# Mutating a minibinder against methyltransferase type 11

The target is methyltransferase type 11 from a Rhodospirillaceae bacterium.

Target sequence: MKLNIGGATPATGWKTMHPSDTVEADYKGDFGDLGQFEDGSVDTIYSCHLLQRLGYKEEMPQALGECLRVLKPGGELMVSVPDMAALCVLFVHEKITPDHQWHLMRILFGGEVDDDDYNATGFTADFLGSFLSEAGFEDIKCVEDFGLFEDASLEKLNNIPVSLNMKAAKPA

Starting binder sequence: SDLPLVMSSGSSGDMTIDDLLAQMARLVEEAENAESRSDRLYLMAQARYTKIQIESKGPMTPGQEATLARLDAEVNAVQ

The predicted pose of the binder on its target:
């Protein structure tokens, strides 16, 4: 099974999981609700712009530990999150307008499109890489494109990606 | 003039590793010569992303690896 956490777009060979009651999905929940899946039952996990909603002290380590548990040996986790370092470069640009800063603020802090659209953790590659490594993932790297979905993971502002795209593997 | 916030989407497409190395070299040179700190940081961010694009293309030759390592050290040395 390939699992898209936080997405609702149907795709052949993928199951969707979404926390909102108003979104049609194969499974209900988010990164805190992986207890419904057995150990080693998932081939691949993809998530775009959901992981950053977790608090860094407890929720993040717990969620990534559960991702590792449900993945098969050699299974992959692929995540896209707002790239705080890249977005901040645009945010402090001397020619940025207040309207554009507002847009960047919504990417960084959440858009409030629902009750849970708040970002609790800002990521750099080093921050996310450390979380993944401490959870037990290997082969951690940044990628330009997952080749999977046309979503925020491919969006750029002024040729700077808005997303940090990383993948990691469960040890074989 | 104001910084336009231009949205786009996609990947490096058919650009080769050598094309991307040349792009990264230009971005590093422009960053070294930038008139403002914010333009410098902006060009450095683009150079760092070009590194990710290069690494996403697959295996490099030893010469390409050496060039990337040099450019990476140069972007990190930009003041």
């Amino acid at each position: 099974m390939k699992l898209n956490i936080g997405g609702a777009t149907p795709a052949t060979g993928w199951k969707t999981m979404h926390p909102s009651d108003t979104v049609e999905a194969d499974y209900k929940g988010d990164f805190g609700d992986l207890g419904q899946f057995e150990d080693g039952s998932v081939d691949t996990i993809y998530s775009c712009h959901l992981l950053q909603r977790l608090g860094y002290k407890e929720e993040m380590p717990q969620a990534l530990g559960e991702c590792l548990r449900v993945l098969k040996p050699g299974g992959e986790l692929m995540v896209s999150v707002p790239d705080m370092a890249a977005l901040c470069v645009l945010f402090v640009h001397e020619k940025i307008t207040p309207d554009h800063q507002w847009h960047l603020m919504r990417i960084l802090f959440g858009g409030e499109v629902d009750d849970d659209d708040y970002n609790a953790t800002g990521f750099t590659a080093d921050f996310l890489g450390s979380f993944l490594s401490e959870a037990g993932f290997e082969d951690i790297k940044c990628v330009e494109d997952f080749g999977l979905f046309e979503d925020a993971s491919l969006e750029k502002l002024n040729n700077i990606p808005v997303s940090l795209n990383m993948k990691a593997a469960k040890p074989a | 003039s104001d910084l336009p916030l231009v949205m786009s989407s996609g990947s490096s497409g058919d650009m080769t590793i050598d094309d991307l190395l040349a792009q990264m070299a230009r971005l590093v040179e422009e960053a070294e010569n930038a008139e403002s700190r914010s333009d410098r940081l902006y060009l450095m961010a683009q150079a760092r992303y070009t590194k990710i694009q290069i690494e996403s293309k697959g295996p490099m030759t030893p010469g390409q690896e050496a060039t990337l390592a040099r450019l990476d050290a140069e972007v990190n040395a930009v003041q």

All structures and outcomes here are computed predictions, plausible but not verified by measurement.

## Ser36→Phe

Problem: The starting binder is the first parent, meaning the best design so far. What happens when its loop takes the mutation Ser36→Phe?

Solution: Predicted affinity decreases, and the parent stays. Ser36 hydrogen-bonds to target Glu94, which phenylalanine only grazes. Binder Ser38 also loses its hydrogen bond to the Glu94 backbone, suggesting that a small polar side chain suits this spot.

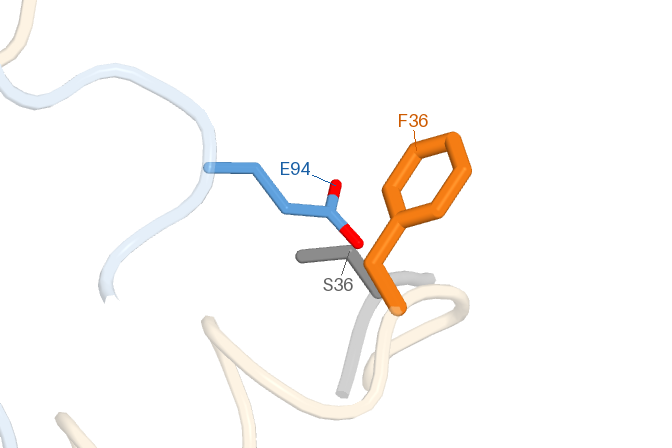
Ser36→Phe beside target Glu94, with the old side chain gray, the new one orange and the target blue. Dashes in these pictures mark polar contacts in a single prediction; the text follows the consensus of the predictions, so the two can differ.

## Leu5→Met and Leu41→Gln

Problem: How does the binder fare with Leu5→Met in its N-terminal loop and Leu41→Gln in helix 2?

Solution: Computed binding is about the same, so neither mutation is kept. Met5 retains leucine's contacts with target His100 and Leu157 and trades His103 for Leu104. Either residue at position 41 hardly reaches target Val89.

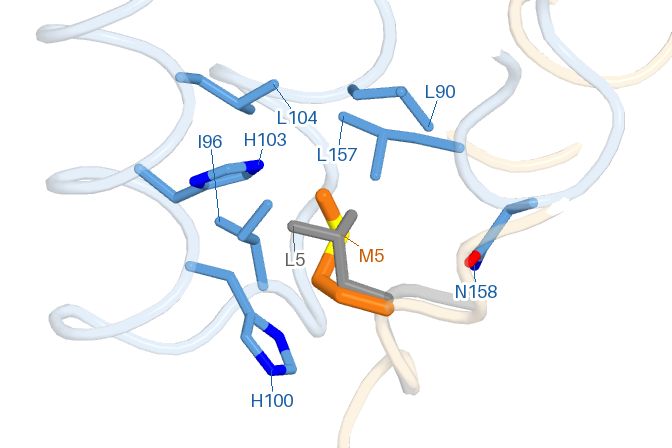
Leu5→Met among target His100, His103, Leu104 and Leu157.

## Leu5→Met

Problem: What does Leu5→Met do by itself?

Solution: Predicted affinity holds steady, and the parent remains. Methionine again exchanges target His103 for Leu104, while binder Leu3 loses contact with target Ile96. One hydrophobic side chain seems as useful as the other, and the comparison suggests that Leu41→Gln matters little.

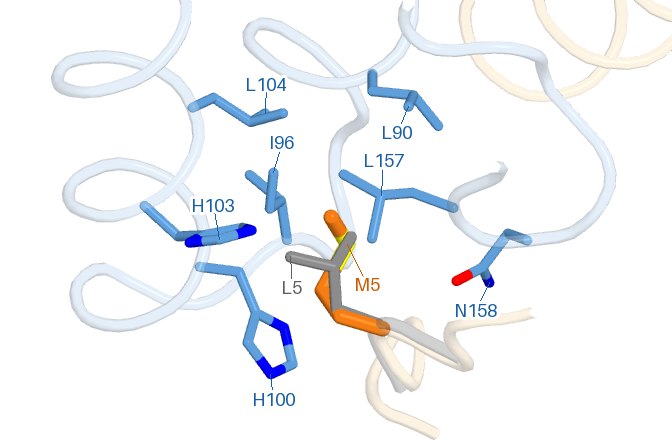
Leu5→Met with target Ile96, His100, His103, Leu104 and Leu157.

## Gly10→Trp and Ser11→Tyr

Problem: What follows from placing Gly10→Trp and Ser11→Tyr in the loop after the binder's strand?

Solution: The predicted loss is large, and both are discarded. In the parent, Gly10 makes a backbone hydrogen bond with target Leu154, and Ser11 lies against target Glu144 and Asp145. The new design cannot be placed reliably on the target. Bulky rings may crowd this loop, though neither mutation can be singled out.

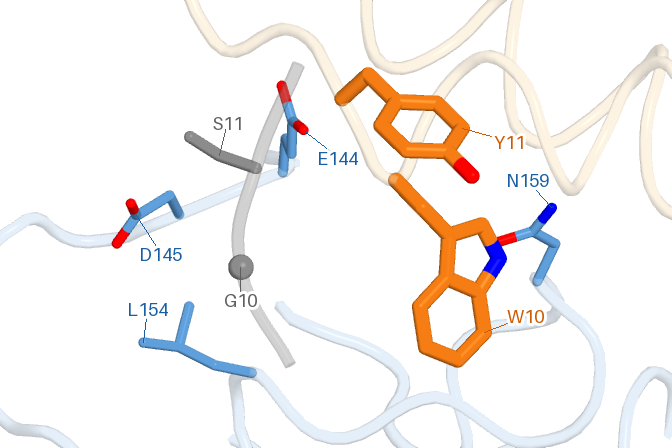
Gly10→Trp and Ser11→Tyr laid onto the parent's pose, near target Glu144, Asp145 and Leu154.

## Met7→Phe

Problem: Does an aromatic ring on the binder's strand, through Met7→Phe, change the prediction?

Solution: The modelled interface is about as good as before, so Met7 stays. Both side chains rest on target Leu157, and the ring finds no additional partner.

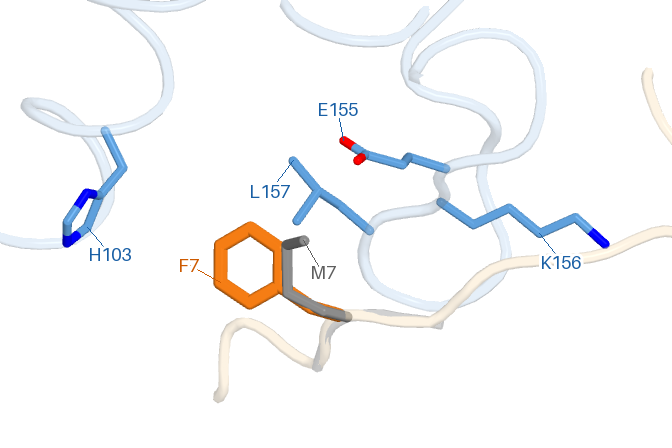
Met7→Phe near target His103, Glu155, Lys156 and Leu157.

## Gln53→Glu

Problem: Gln53→Glu turns an amide in the binder's helix 2 into an acid. What is the effect?

Solution: Computed binding goes down sharply, and the parent is retained. Gln53 touches and hydrogen-bonds to target Glu144, whereas the mutant has no dependable bound structure. Glutamate is similar in shape, but it lacks the amide's hydrogen-bond donor and probably repels Glu144.

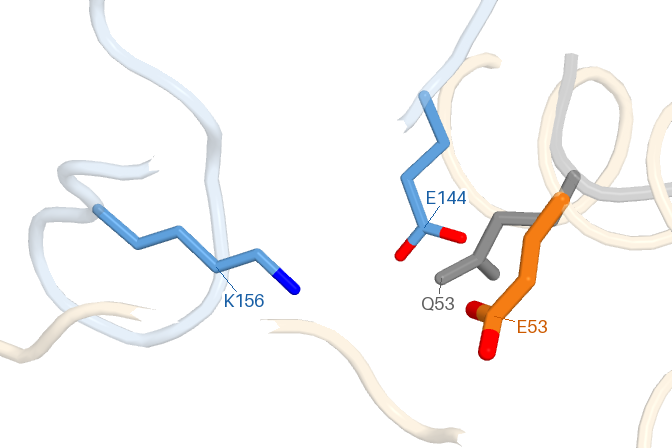
Gln53→Glu beside target Glu144 and Lys156.

## Leu5→Phe and Met7→Leu

Problem: What comes of pairing Leu5→Phe in the binder's loop with Met7→Leu in its strand?

Solution: There is no clear predicted gain or loss, and neither is adopted. Phe5 meets the same target residues as leucine (His100, His103 and Leu157), and Leu7 still leans on Leu157. The hydrophobic shapes change, but their partners do not.

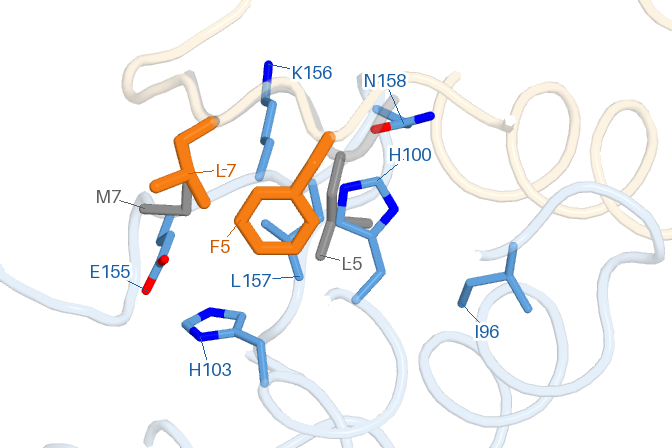
Leu5→Phe and Met7→Leu with target His100, His103 and Leu157.

## Val6→Lys

Problem: How does the binder's N-terminal loop respond to a positive charge from Val6→Lys?

Solution: Computed binding stays level, and Val6 remains. Both residues hydrogen-bond to target Asn158 through their backbone, which likely explains why the side-chain swap matters little.

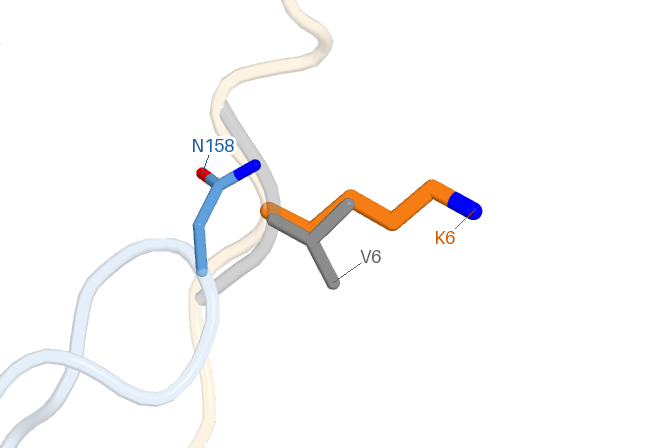
Val6→Lys next to target Asn158.

## Met7→Trp

Problem: What happens when the binder's strand carries Met7→Trp?

Solution: Predicted affinity increases, and this design becomes the parent. Trp7 keeps the contact with target Leu157 and adds Ile107, Glu155 and Val162. Its double ring plausibly covers a largely hydrophobic patch that methionine, phenylalanine and leucine cannot span. Elsewhere, binder Leu5 loses target His103, and binder Asp39 is no longer close to the like charge of target Glu94.

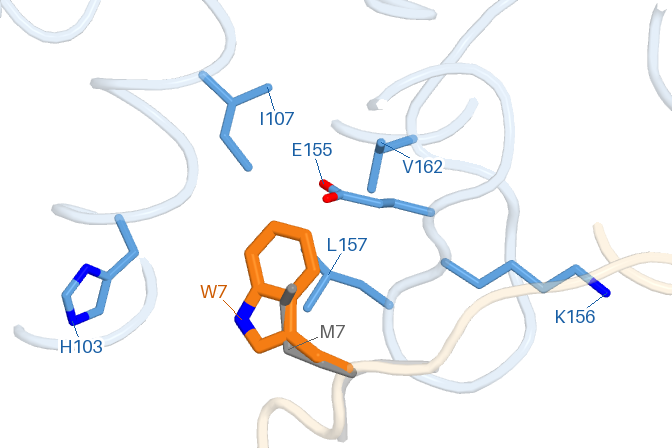
Met7→Trp among target Ile107, Glu155, Leu157 and Val162.

## Ser9→Phe and Ser11→Thr

Problem: With Trp7 in place, what do Ser9→Phe in the binder's strand and Ser11→Thr in the following loop do?

Solution: The modelled interface improves, and both mutations pass into the new parent. Ser9 only brushes target Leu154 and Glu155, while Phe9 settles against both and reaches Glu150. Thr11 stays on target Glu144 and replaces serine's hydrogen bond to Asp145 with packing. The ring's added coverage is a plausible cause, but neither mutation is tested alone.

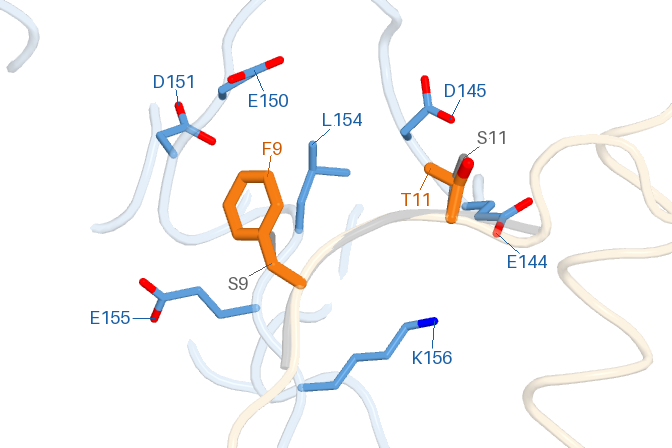
Ser9→Phe and Ser11→Thr with target Glu144, Asp145, Glu150, Leu154 and Glu155.

## Leu41→Val and Tyr49→Ile

Problem: How does the binder's helix 2 take Leu41→Val together with Tyr49→Ile?

Solution: Predicted affinity decreases steeply, and the parent stands. Tyr49 lies against target Lys156 and Pro161, whereas Leu41 scarcely meets target Val89. The mutant yields no trustworthy pose. Losing the ring is the likelier cause, though two β-branched residues could also weaken the helix.

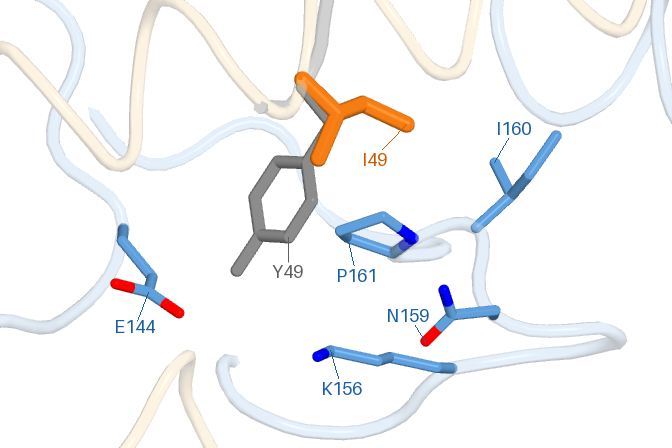
Tyr49→Ile near target Lys156 and Pro161.

## Leu3→Glu and Val6→Thr

Problem: Leu3→Glu and Val6→Thr make the binder's N-terminal loop more polar. What results?

Solution: Computed binding goes down, so both are dropped. Leu3 nestles among target His93, Lys95 and Ile96, with backbone hydrogen bonds to Lys95 and His100; Glu3 merely skims Lys95. Thr6 keeps its backbone pairing with target Asn158, but other hydrogen bonds to that residue disappear. Binder Leu5 gains contacts, apparently too little to offset the loosened N-terminus.

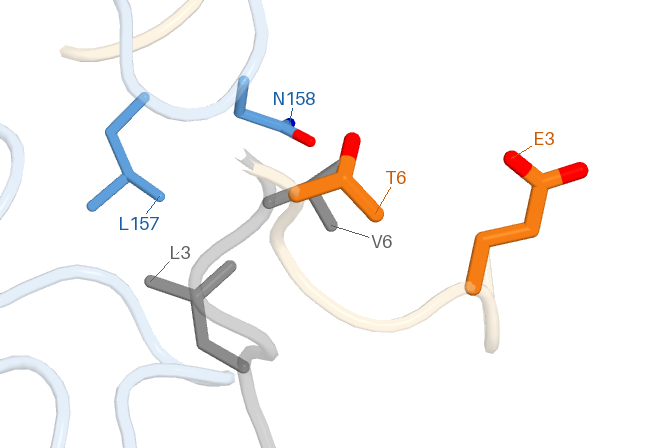
Leu3→Glu and Val6→Thr near target Leu157 and Asn158, with the parent laid onto the new pose.

## Leu5→Asn and Thr11→Arg

Problem: What is the effect of Leu5→Asn and Thr11→Arg, in the loops flanking the binder's strand?

Solution: The pair gives a predicted loss and is not kept. Asn5 holds on to target His100 but loses His103. Arg11 shifts its packing from target Glu144 to Leu154 and forms salt bridges with Asp145 and Glu150. Meanwhile, binder Val6 and Gly10 each lose a backbone hydrogen bond to the target. These losses may outweigh the salt bridges, although each mutation's share is unknown.

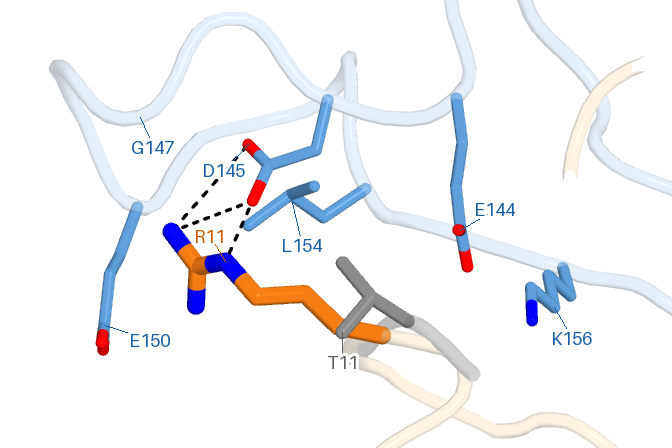
Thr11→Arg among target Glu144, Asp145, Glu150 and Leu154.

## Asp2→Asn and Ala45→Ile

Problem: How does a design with Asp2→Asn near the N-terminus and Ala45→Ile in helix 2 compare with the parent?

Solution: The modelled interface deteriorates, leaving the parent in place. Ile45 extends alanine's contact with target Val89 to Ala85 and Ile160. However, Asn2 gives up aspartate's contact with target Thr97, and binder Leu3 loses its hold on target His93 and Lys95. Extra helix packing seems not to compensate, and either mutation could be responsible.

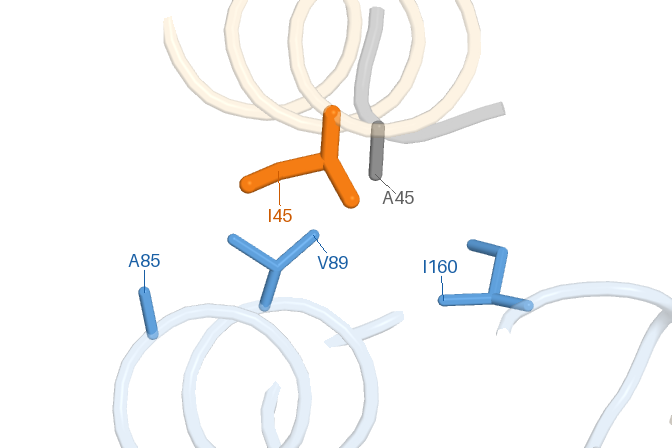
Ala45→Ile beside target Ala85, Val89 and Ile160.

## Ala45→Leu and Ser56→Tyr

Problem: Ala45→Leu and Ser56→Tyr enlarge two side chains on the binder's helix 2. What happens?

Solution: A large predicted loss follows, and neither is carried forward. Leu45 adds target Ala86 and Ile160 to Val89. Tyr56 lies on target Glu144 and Asp145, moving serine's hydrogen bond from the backbone of the first to that of the second. Binder Tyr42 loses its hydrogen bond to target Asn158. These contacts do not explain the size of the drop.

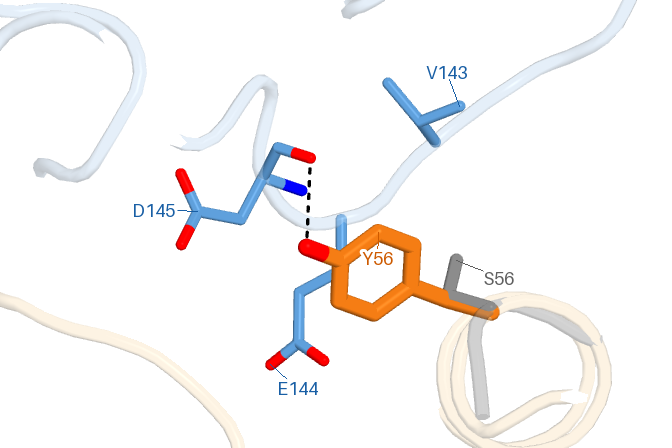
Ser56→Tyr with target Val143, Glu144 and Asp145.

## Tyr42→Leu

Problem: What does Tyr42→Leu, an aromatic-to-aliphatic change in the binder's helix 2, do?

Solution: Computed binding goes up, making this design the parent. Leu42 gives up tyrosine's hydrogen bond to the target Asn158 backbone, but keeps its packing with Leu90, Asn158 and Ile160 and adds Val89. Binder Gln46 gains target Asn159, while binder Trp7 and Ala45 lose target Ile107 and Val89, respectively. A compact nonpolar side chain appears to fit this hydrophobic patch better.

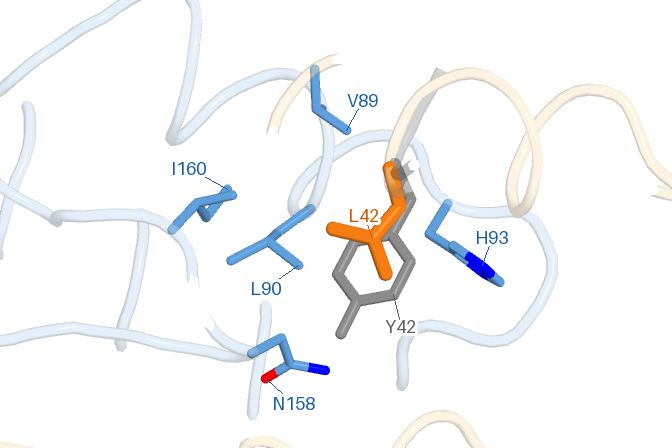
Tyr42→Leu among target Val89, Leu90, Asn158 and Ile160.

## Tyr49→Asp

Problem: Farther along the same helix, what does Tyr49→Asp bring?

Solution: The modelled interface deteriorates severely, so Tyr49 stays. No reliable complex emerges without the ring that rests on target Lys156 and Pro161. Since the Ile49 design fares similarly, a broad aromatic surface probably matters here.

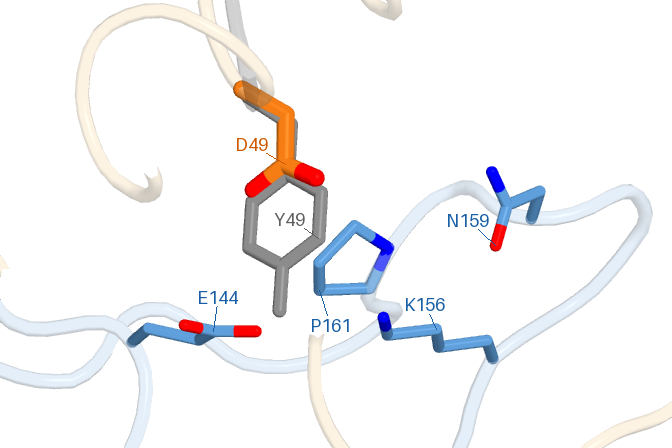
Tyr49→Asp near target Glu144, Lys156 and Pro161.

## Leu5→Met in the current parent

Problem: Does Leu5→Met behave differently now that the binder carries Trp7, Phe9, Thr11 and Leu42?

Solution: Predicted affinity is essentially unchanged, and Leu5 is retained. Leucine here contacts only target His100, while methionine also reaches His103, Leu104 and Leu157. Touching more residues does not by itself bring a predicted gain.

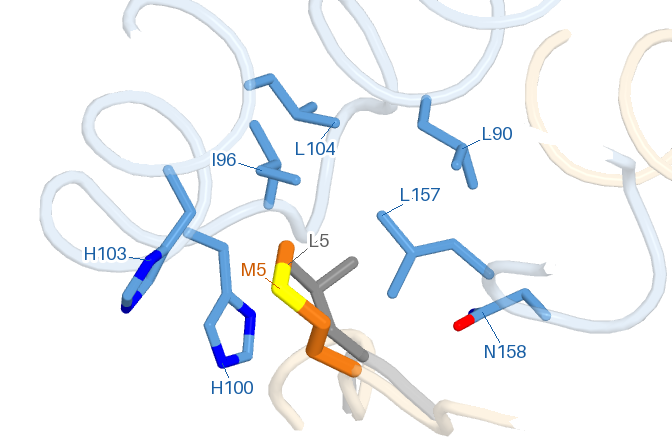
Leu5→Met beside target His100, His103, Leu104 and Leu157.

## What the predictions favor

The best design combines Met7→Trp, Ser9→Phe, Ser11→Thr and Tyr42→Leu. Its predicted affinity is far higher than the starting binder's, and its interface is modelled with confidence.

Final binder sequence: SDLPLVWSFGTSGDMTIDDLLAQMARLVEEAENAESRSDRLLLMAQARYTKIQIESKGPMTPGQEATLARLDAEVNAVQ

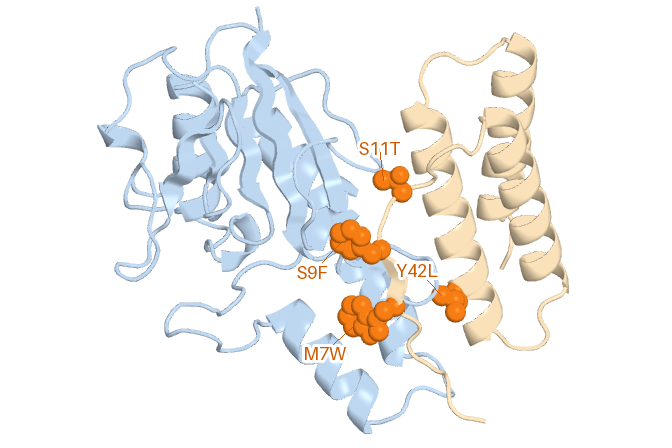
The final complex, with the target pale blue, the binder pale orange and the side chains that differ from the start as orange spheres.

The predictions favor an extended binder segment whose backbone, at positions 6, 8 and 10, pairs with target Asn158, Lys156 and Leu154. Along it they prefer tryptophan at 7, and phenylalanine at 9 together with threonine at 11. Leucine at 3 appears to anchor the N-terminus, while position 5 accepts leucine, methionine or phenylalanine.

On the binder's helix 2, they favor leucine at 42 against target Val89, Leu90 and Ile160, tyrosine at 49 against target Lys156 and Pro161, and a neutral hydrogen-bonding glutamine at 53 facing target Glu144. In the preceding loop, serine at 36 suits target Glu94.

The clearest things to avoid in the binder are acids at 49 or 53 and phenylalanine at 36. Paired mutations also argue, less directly, against an acid at 3, asparagine at 2 or 5, large rings at 10 and 11, and added bulk at 45 and 56. New salt bridges or packing bring no predicted gain in the designs that also lose the N-terminal segment's backbone hydrogen bonds.